The surface that the starting antibody covered on the antibiotic biosynthesis monooxygenase of Stenotrophomonas daejeonensis combined nonpolar side chains with charged ones, many of them on helices. All structures and binding effects described here were computed, and none was measured experimentally.

Target sequence: MYGLIGKLKAVPGQRDALISILLDGVSGMPGCLSYIVAQDPADADAIWITEAWDSRASHEASLSLPSVQAAIAKGRPLIAGFEQRIETSPVGGHGIGTTA

Starting antibody Fv: VH: DVQLQESGPSLVKPSQTLSLTCSVTGDSVTSDLWSWIRKFPGNRLEYMGYVFLGRVTYYNPSLKSRISITRDTSKNQYYLDLNSVTTEDTATYYCANGQFDYWGQGTLVTVSA VL: DIVLTQSPATLSVTPGNSVSLSCRASQSVSIFFHWYQQKSHESPRLLIKAASVRASGIPSRFSGSGSGTDFTLSINSVETEDFGMYFCQQFDSDPDTFGGGTKLEIK

This is the structural model for those sequences.
Amino acid sequence: MYGLIGKLKAVPGQRDALISILLDGVSGMPGCLSYIVAQDPADADAIWITEAWDSRASHEASLSLPSVQAAIAKGRPLIAGFEQRIETSPVGGHGIGTTA
Amino acid sequence: DVQLQESGPSLVKPSQTLSLTCSVTGDSVTSDLWSWIRKFPGNRLEYMGYVFLGRVTYYNPSLKSRISITRDTSKNQYYLDLNSVTTEDTATYYCANGQFDYWGQGTLVTVSA
Amino acid sequence: DIVLTQSPATLSVTPGNSVSLSCRASQSVSIFFHWYQQKSHESPRLLIKAASVRASGIPSRFSGSGSGTDFTLSINSVETEDFGMYFCQQFDSDPDTFGGGTKLEIK
Repeated sequence: MYGLIGKLKAVPGQRDALISILLDGVSGMPGCLSYIVAQDPADADAIWITEAWDSRASHEASLSLPSVQAAIAKGRPLIAGFEQRIETSPVGGHGIGTTA
Repeated sequence: DVQLQESGPSLVKPSQTLSLTCSVTGDSVTSDLWSWIRKFPGNRLEYMGYVFLGRVTYYNPSLKSRISITRDTSKNQYYLDLNSVTTEDTATYYCANGQFDYWGQGTLVTVSA
Repeated sequence: DIVLTQSPATLSVTPGNSVSLSCRASQSVSIFFHWYQQKSHESPRLLIKAASVRASGIPSRFSGSGSGTDFTLSINSVETEDFGMYFCQQFDSDPDTFGGGTKLEIK
């Protein structure tokens, strides 16, 4: 399994719009086991994303999906920055799905 | 603060490849989406495409067969290659970040025999 | 492609007066829409994000309104530094497209 934990900043006032774009873009991703978008309770402009994939290759392939590319194109003007990107090697967990 | 600067030739002959460099300072080229935009004579702007996380994620369909956007993390630069240019590719070329709040100064490229 | 139609093409104004610039989209773009200023020999400057949010450092005399198909940039009490070109942009649907611009000039 391949994991990612990321924190990004939205343009002020646009966090909810950016979250909506992210959630719309993540359905039907082959090899995605979990994709969680969360508000940062301490920073009104920050979003945390926690991902689990069956492989690094499945994650890389997802970036070429039409739905993901549409989400990237619409979301990119609303992203103020990328603050953290942490790769992990997930070993399991509760609620981890199978490939969608 | 983030700064972007375009560099490359000001004159290119038809059928050649137009190659431009955007130098990024104040941020890492791996930290954002990085775009190319051009402005034609007569004030028409065209979004050309972007690179994100070290891979190409979007090219404008009007340019798809001719365009390549790449990056070099060691130089903190990203690049535009536009193949098989014609006089219709004469424009001012800009690099910009994903939010469009940082732009380069623009570089005029003339395609002429 | 979504066509953005800016009107008027040229707007002449005496400094101190207020103006409104229009941008109309050929289909709804929701709030996925920016306004830019571009002065002669300069790069575009982001003015208004997401139809209504002023970008950092933009004076309060600039405001944006609208959603869907009809968008307005308003400039209260135009100053001499405000003369130049104004462009709209949509990023709701690929490819991103820009309006043809409105030239704001001294009367």

Binder residues are labelled HC (heavy chain) or LC (light chain) and numbered sequentially along each chain; unlabelled residues belong to the target. Initially, HC loops covered Ile72, Arg76 and Pro77, while LC loops reached Ile21, Pro77 and Leu78. Salt bridges joined the binder to Glu60, Lys74 and Arg76. This design was the first baseline, the best so far against which mutations were judged.

## Design 1

The mutations were lysine in place of HC Leu33, proline in place of HC Tyr58, and isoleucine in place of both LC Phe32 and LC Val53. The leucine had rested against Arg76, and the phenylalanine against Ile21, Lys74 and Leu78. After these mutations, the binder showed a large predicted loss in affinity relative to the baseline. It could not be placed reliably, although a lysine beside Arg76 may have been repelled.

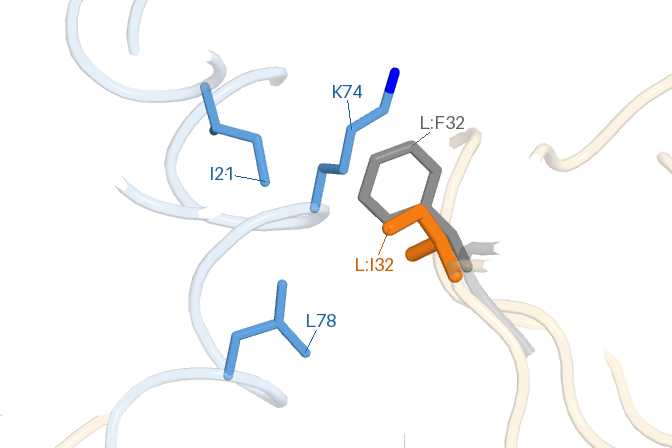
Isoleucine (orange) in place of LC Phe32 (gray) is overlaid on the earlier pose, with target Ile21, Lys74 and Leu78 (blue). These views use one predicted model apiece and draw its polar contacts as dashes; the text follows the consensus of the predictions, so the two can differ.

## Design 2

Isoleucine in place of LC Phe32 recurred, with threonine in place of HC Ser35, which had grazed Arg76, and aspartate in place of HC Phe52, which had covered Ile72. Computationally, this binder bound very unfavorably compared with the baseline. No dependable pose emerged; a charge facing nonpolar Ile72 was one plausible cost.

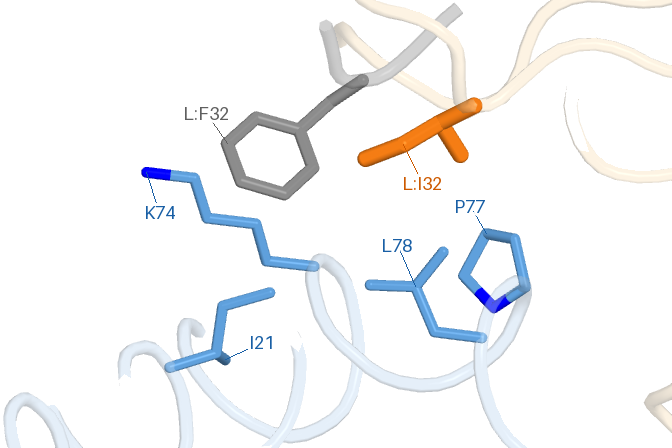
Isoleucine in place of LC Phe32 is shown with Ile21, Lys74, Pro77 and Leu78.

## Design 3

This design put alanine in place of HC Asp32, valine in place of HC Leu33 and proline in place of LC Phe32, altering neighbours of Phe82, Arg76 and Leu78, respectively. Where these mutations were made, predicted affinity slipped. The pose was uncertain, but smaller side chains may have covered less of the target.

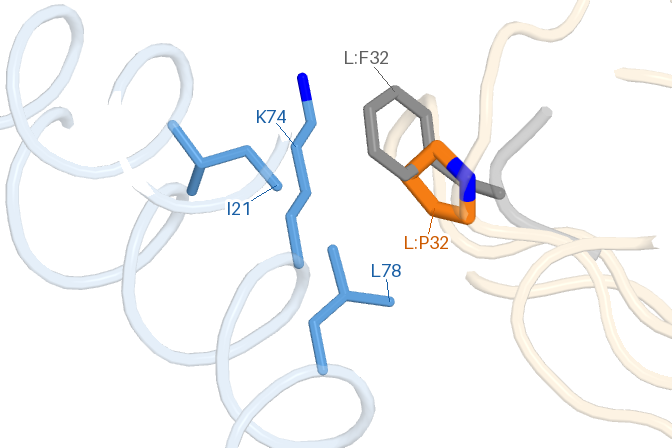
Proline in place of LC Phe32 is shown with Ile21, Lys74 and Leu78.

## Design 4

Tryptophan in place of LC Phe32 accompanied threonine in place of HC Ser31, phenylalanine in place of HC Tyr58 and alanine in place of HC Phe100, whose ring had lain against Arg76 and Pro77. The combination was expected to lower affinity. Losing that ring possibly mattered, though no reliable pose supported this.

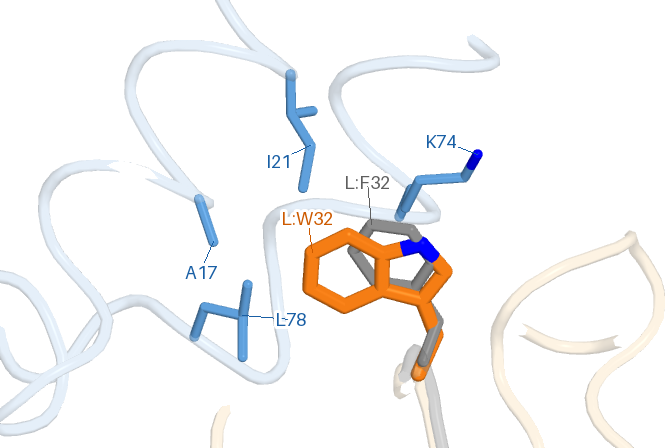
Tryptophan in place of LC Phe32 is shown with Ala17, Ile21, Lys74 and Leu78.

## Design 5

Histidine in place of HC Gly98 and glycine in place of HC Gln99 came with threonine in place of LC Ile31 and leucine in place of LC Phe32. HC Gly98 had only brushed Arg76 and Pro77, while HC Gln99 had rested on Ala80. Once these mutations were made, the binder was predicted to bind far more tightly, and it became the baseline.

In a shifted pose, HC His98 hydrogen-bonded to the backbone of Arg76 and Ile79 and nestled against those residues and Phe82. LC Leu32 met Val11 and Leu78, and HC Val56 reached Ile72, whereas LC Thr31 remained peripheral. The hydrogen bond from HC Tyr47 to Arg76 and the salt bridge from HC Arg55 to Glu60 disappeared. Histidine's flat, polar ring plausibly suited a site offering both backbone groups and nonpolar surface, but its contribution was not isolated.

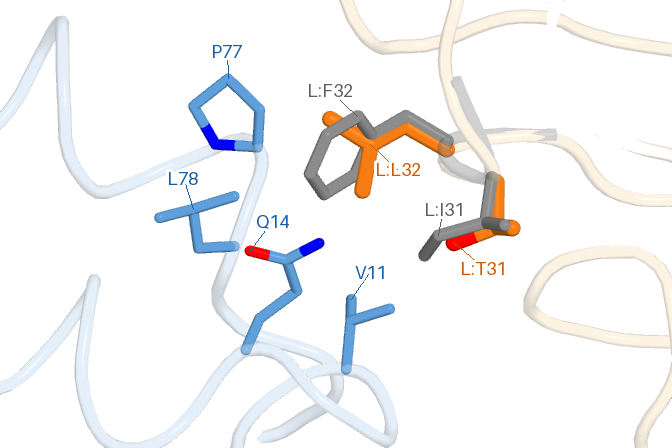
Leucine in place of LC Phe32 and threonine in place of LC Ile31 are shown in the new pose with Val11, Gln14, Pro77 and Leu78.

## Design 6

The mutations were leucine in place of HC Asp32, which had contacted Phe82, aspartate in place of the backbone-bonded HC His98, and phenylalanine in place of LC Leu32. After these changes, the binder showed a steep loss in predicted affinity. Its position was unresolved, but aspartate probably could not reproduce the histidine ring's packing.

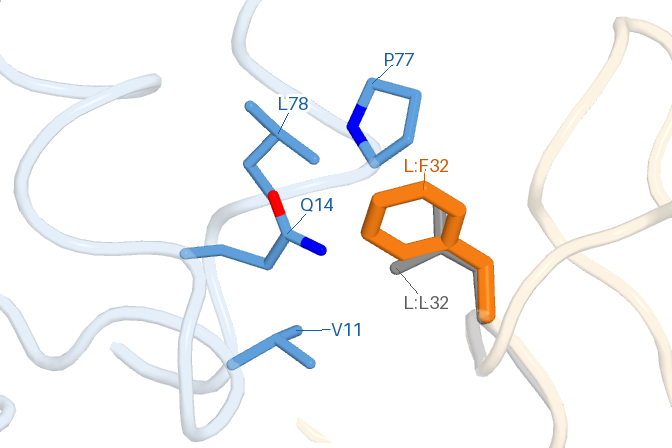
Phenylalanine in place of LC Leu32 is overlaid on the earlier pose with Val11, Gln14, Pro77 and Leu78.

## Design 7

Lysine in place of HC Arg55 was combined with asparagine in place of both HC Ser31 and LC Asp96. The arginine had touched Leu63, the serine had skimmed Phe82 and Arg85, and the aspartate had formed a salt bridge with Arg76. Computationally, this binder bound favorably compared with the baseline and replaced it.

HC Lys55 lay along Glu60 and Leu63 and hydrogen-bonded to Ser64, while both asparagines made only faint contact. Lysine's flexible stem and terminal amine may have fitted this helix well enough to outweigh the lost salt bridge.

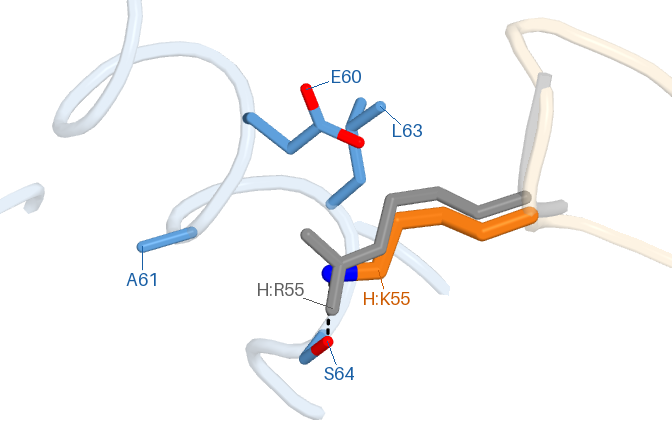
Lysine in place of HC Arg55 is shown with Glu60, Ala61, Leu63 and Ser64.

## Design 8

Valine in place of HC His98 came with phenylalanine in place of HC Tyr58, which had no stable contact, and leucine in place of LC Asn96, which had grazed Arg76. Where these mutations were made, modelled affinity fell. LC Leu96 leaned on Arg76 and HC Val98 on Ile79, Gly81 and Phe82, but this packing apparently did not replace histidine's hydrogen bonds.

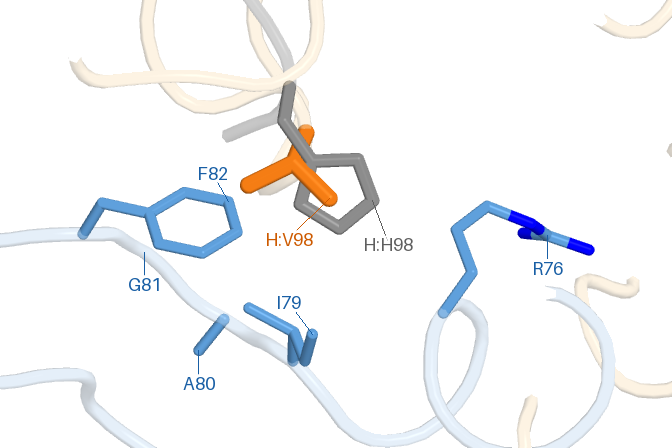
Valine in place of HC His98 is shown with Arg76, Ile79, Ala80, Gly81 and Phe82.

## Design 9

This design carried valine in place of HC Asp32, lysine in place of HC Tyr50, histidine in place of HC Lys55 and methionine in place of LC Ala50. The tyrosine had flanked Arg76, and HC Lys55 had bonded to Ser64. These mutations were expected to lower affinity sharply. Without a trustworthy pose, repulsion between HC Lys50 and Arg76 remained a conjecture.

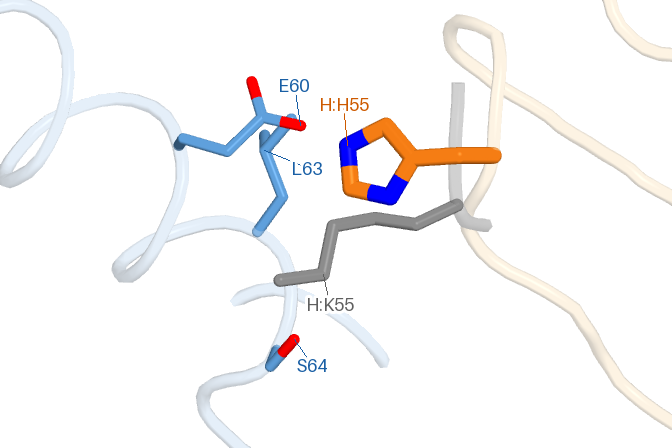
Histidine in place of HC Lys55 is shown with Glu60, Leu63 and Ser64.

## Design 10

Serine in place of HC Asn31 joined glutamine in place of HC His98 and phenylalanine in place of LC Leu32, the partner of Val11 and Leu78. Once these were introduced, the binder was predicted to bind far more loosely. No settled pose was found; glutamine can form hydrogen bonds but perhaps lacked the necessary shape.

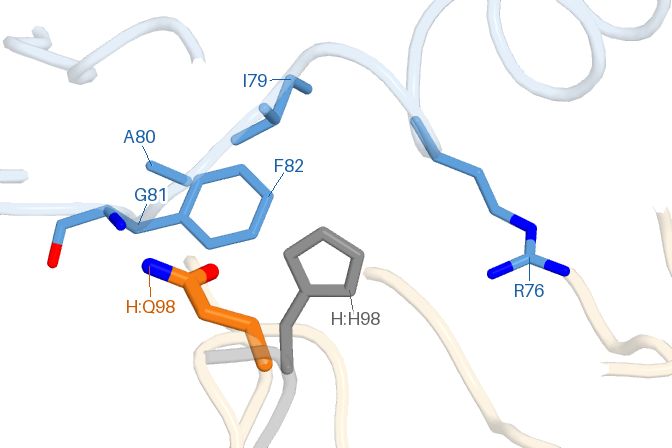
Glutamine in place of HC His98 is overlaid on the earlier pose with Arg76, Ile79 and Phe82.

## Design 11

The mutations were alanine in place of HC Leu33, valine in place of HC Leu53 and tyrosine in place of LC Phe91. The leucines had contacted Arg76 and Leu63, respectively, and the phenylalanine Val11 and Pro77. After these changes, the binder showed a large computed loss in affinity. It sat differently, with LC Tyr91 on Pro77 and Leu78. Both shortened HC side chains largely lost contact, suggesting that leucine's reach mattered.

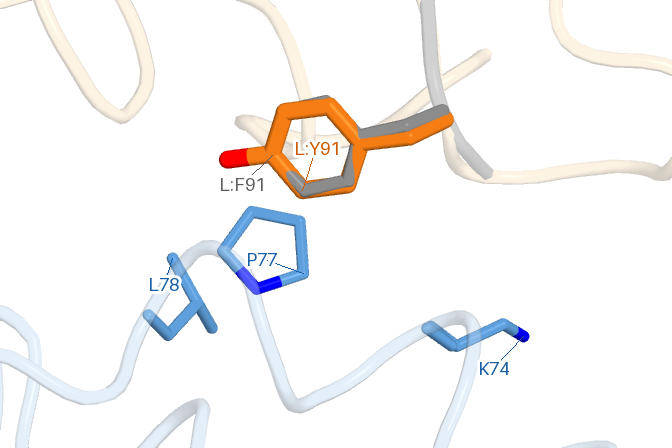
Tyrosine in place of LC Phe91 is shown in the new pose with Lys74, Pro77 and Leu78.

## Design 12

This design had tyrosine in place of HC Thr30, glutamate in place of HC Leu33, tryptophan in place of HC Tyr50 and asparagine in place of HC Gly99. HC Leu33 and HC Tyr50 had pressed against Arg76; the others had been marginal. Computationally, the binder bound much less favorably than the baseline.

Yet HC Glu33 formed a salt bridge with Arg76, HC Tyr30 hydrogen-bonded to Arg85 and Glu87, and HC Asn99 bonded to the Ala80 backbone. These contacts did not explain the loss, although stripping water from polar groups can cost more than their bonds return.

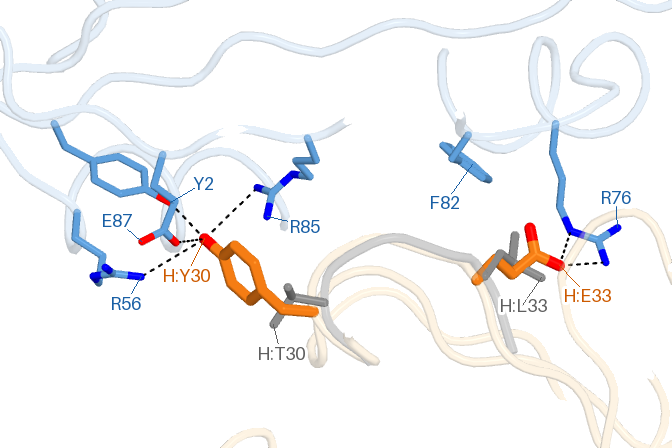
Tyrosine in place of HC Thr30 and glutamate in place of HC Leu33 are shown with Arg76, Phe82, Arg85 and Glu87.

## Design 13

Tryptophan in place of HC Asn31, leucine in place of HC Asp32 and phenylalanine in place of LC Asp92 altered polar residues that had skimmed Phe82, Arg85 or Pro77. Where these mutations were made, predicted affinity dropped steeply. The pose was indeterminate, and these rim positions may have been too exposed for hydrophobic bulk.

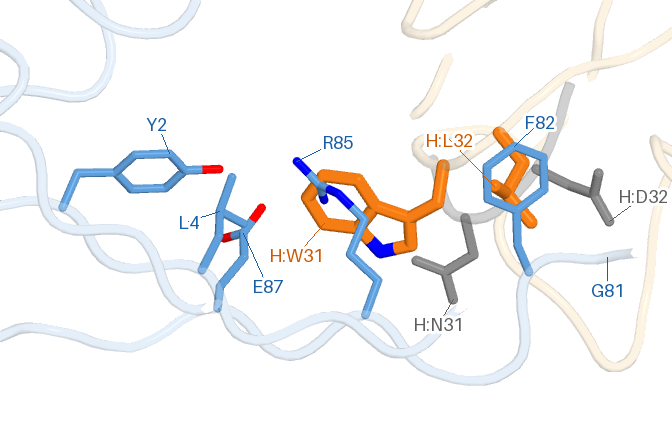
Tryptophan in place of HC Asn31 and leucine in place of HC Asp32 are overlaid on the earlier pose with Gly81, Phe82, Arg85 and Glu87.

## Design 14

Lysine in place of HC Thr30 and leucine in place of HC Asp32, both peripheral, accompanied aspartate in place of HC Lys55 and phenylalanine in place of HC His98, both previously hydrogen-bonded to the target. The set was expected to lower affinity greatly. In a shifted pose, HC Leu32 met Phe82, but HC Phe98 retained only Ile79 and HC Asp55 disengaged. Repulsion from Glu60 and the missing hydrogen bonds were plausible causes.

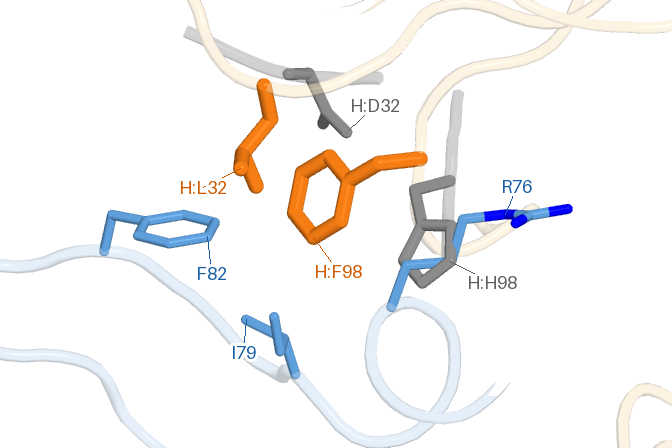
Phenylalanine in place of HC His98 and leucine in place of HC Asp32 are shown in the new pose with Arg76, Ile79 and Phe82.

## Design 15

Tryptophan in place of HC Phe52 and methionine in place of HC Val56 enlarged the partners of Ile72, while leucine in place of LC Phe91 changed the contact with Val11 and Pro77. Once so altered, the binder was predicted to bind more loosely. HC Trp52 additionally reached Arg76 and Ile79, and HC Met56 reached Leu63, which HC Lys55 relinquished. LC Leu91 merely grazed Pro77, so lost aromatic packing may have outweighed the additions.

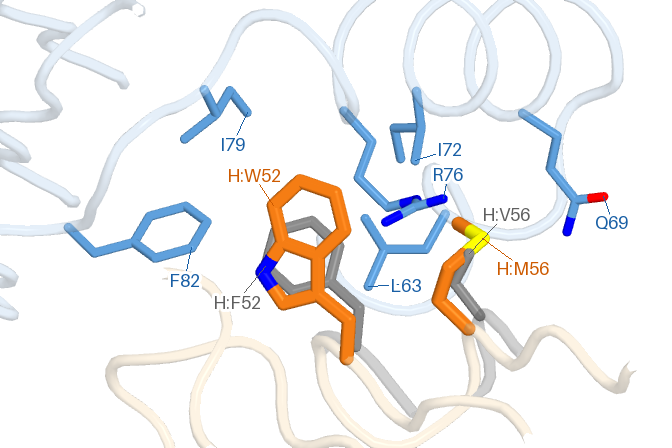
Tryptophan in place of HC Phe52 and methionine in place of HC Val56 are shown with Leu63, Ile72, Arg76, Ile79 and Phe82.

## Design 16

The mutations were lysine in place of HC Tyr50, alanine in place of HC Val56, phenylalanine in place of HC Gly99 and threonine in place of LC Phe91. The old residues had adjoined Arg76, Ile72, Ala80 and Pro77, respectively. After these changes, the binder showed a severe predicted loss in affinity. It had no reliable placement; reduced packing and crowding near Ala80 were both possible.

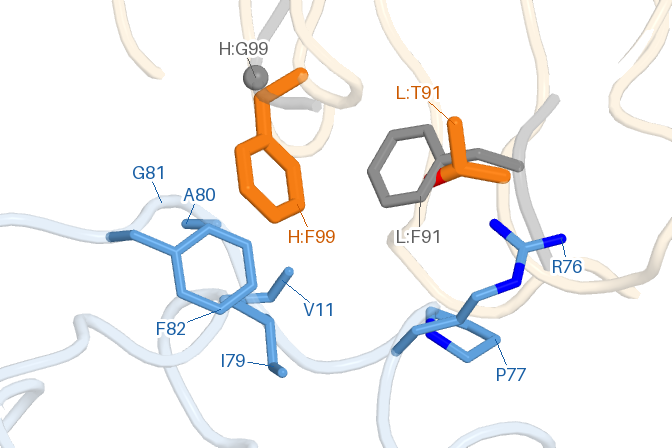
Phenylalanine in place of HC Gly99 and threonine in place of LC Phe91 are overlaid on the earlier pose with Val11, Pro77, Ala80 and Phe82.

## Design 17

Serine in place of both HC Asn31 and HC Gly99 came with valine in place of HC His98 and glutamate in place of LC Asp94, which had formed a salt bridge with Arg76. Computationally, this binder compared very unfavorably with the baseline. In a different pose, HC Ser99 hydrogen-bonded to Arg76, but HC Val98 and LC Glu94 scarcely reached the target. The serine apparently could not compensate for the lost interactions.

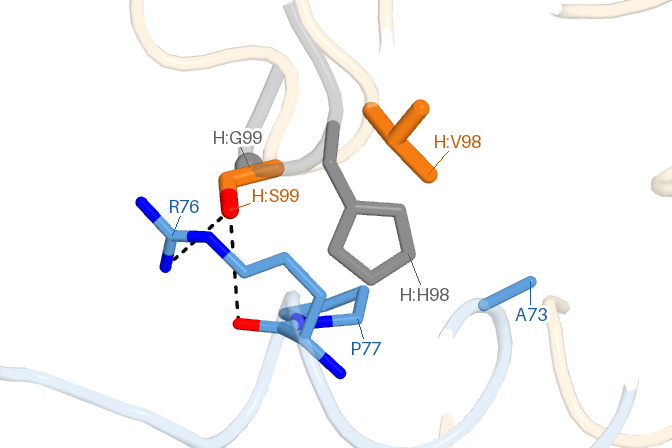
Valine in place of HC His98 and serine in place of HC Gly99 are shown in the new pose with Ala73, Arg76 and Pro77.

## Design 18

Serine in place of HC Asn31 and glutamate in place of LC Asp94 recurred, now with lysine in place of the backbone-bonded HC His98 and phenylalanine in place of LC Leu32, which had met Val11 and Leu78. These mutations were expected to leave affinity roughly intact, and the baseline was retained. The binder sat differently, with HC Lys98 against Arg76 and LC Phe32 across Ala17, Ile21, Lys74 and Leu78. This broader aromatic contact may have offset the loss of histidine's bonds.

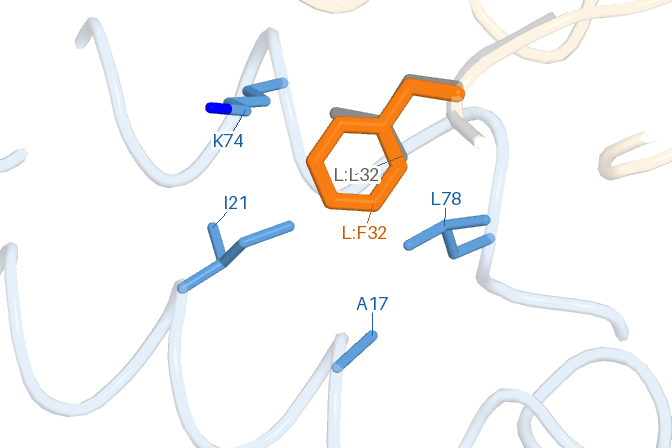
Phenylalanine in place of LC Leu32 is shown in the new pose with Ala17, Ile21, Lys74 and Leu78.

## What the predictions favored

Design 7, which included the mutations of design 5, was the best overall, with a confidently modelled interface and predicted binding far stronger than at the start.

Final sequence: VH: DVQLQESGPSLVKPSQTLSLTCSVTGDSVTNDLWSWIRKFPGNRLEYMGYVFLGKVTYYNPSLKSRISITRDTSKNQYYLDLNSVTTEDTATYYCANHGFDYWGQGTLVTVSA VL: DIVLTQSPATLSVTPGNSVSLSCRASQSVSTLFHWYQQKSHESPRLLIKAASVRASGIPSRFSGSGSGTDFTLSINSVETEDFGMYFCQQFDSDPNTFGGGTKLEIK

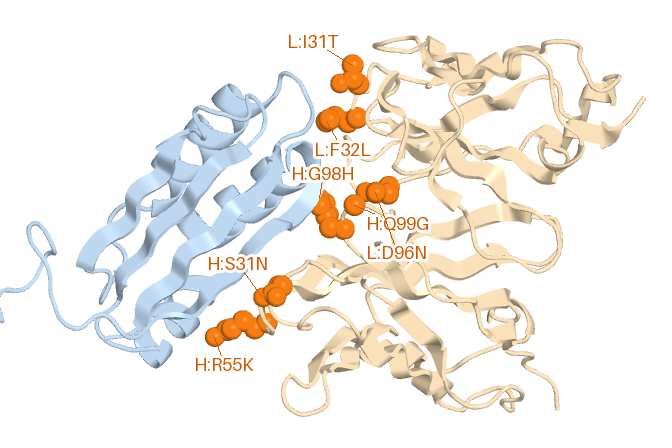
The final complex shows the target in pale blue and the binder in pale orange, with side chains that differ from the start as orange spheres.

The predictions favored an interface centred on Arg76, with HC Leu33 and HC Tyr50 packed against it and LC Asp94 pairing with its charge. HC His98 supplied a polar ring that bonded to the backbone of Arg76 and Ile79; its replacement kept pace only when lysine came with other mutations and a different pose. Nonpolar patches suited hydrophobic partners: HC Phe52 on Ile72 and Phe82, HC Val56 on Ile72, HC Leu53 on Leu63, and LC Leu32 and LC Phe91 across Val11, Pro77 and Leu78. The helix bearing Glu60 and Ser64 suited the long, flexible hydrogen-bond donor HC Lys55.

The predictions disfavored designs that shortened the packing side chains, placed charges at HC positions 33, 50 or 52, enlarged HC Gly99 or loaded the polar rim with hydrophobic bulk. Because mutations always came in groups, each of these preferences remained an inference.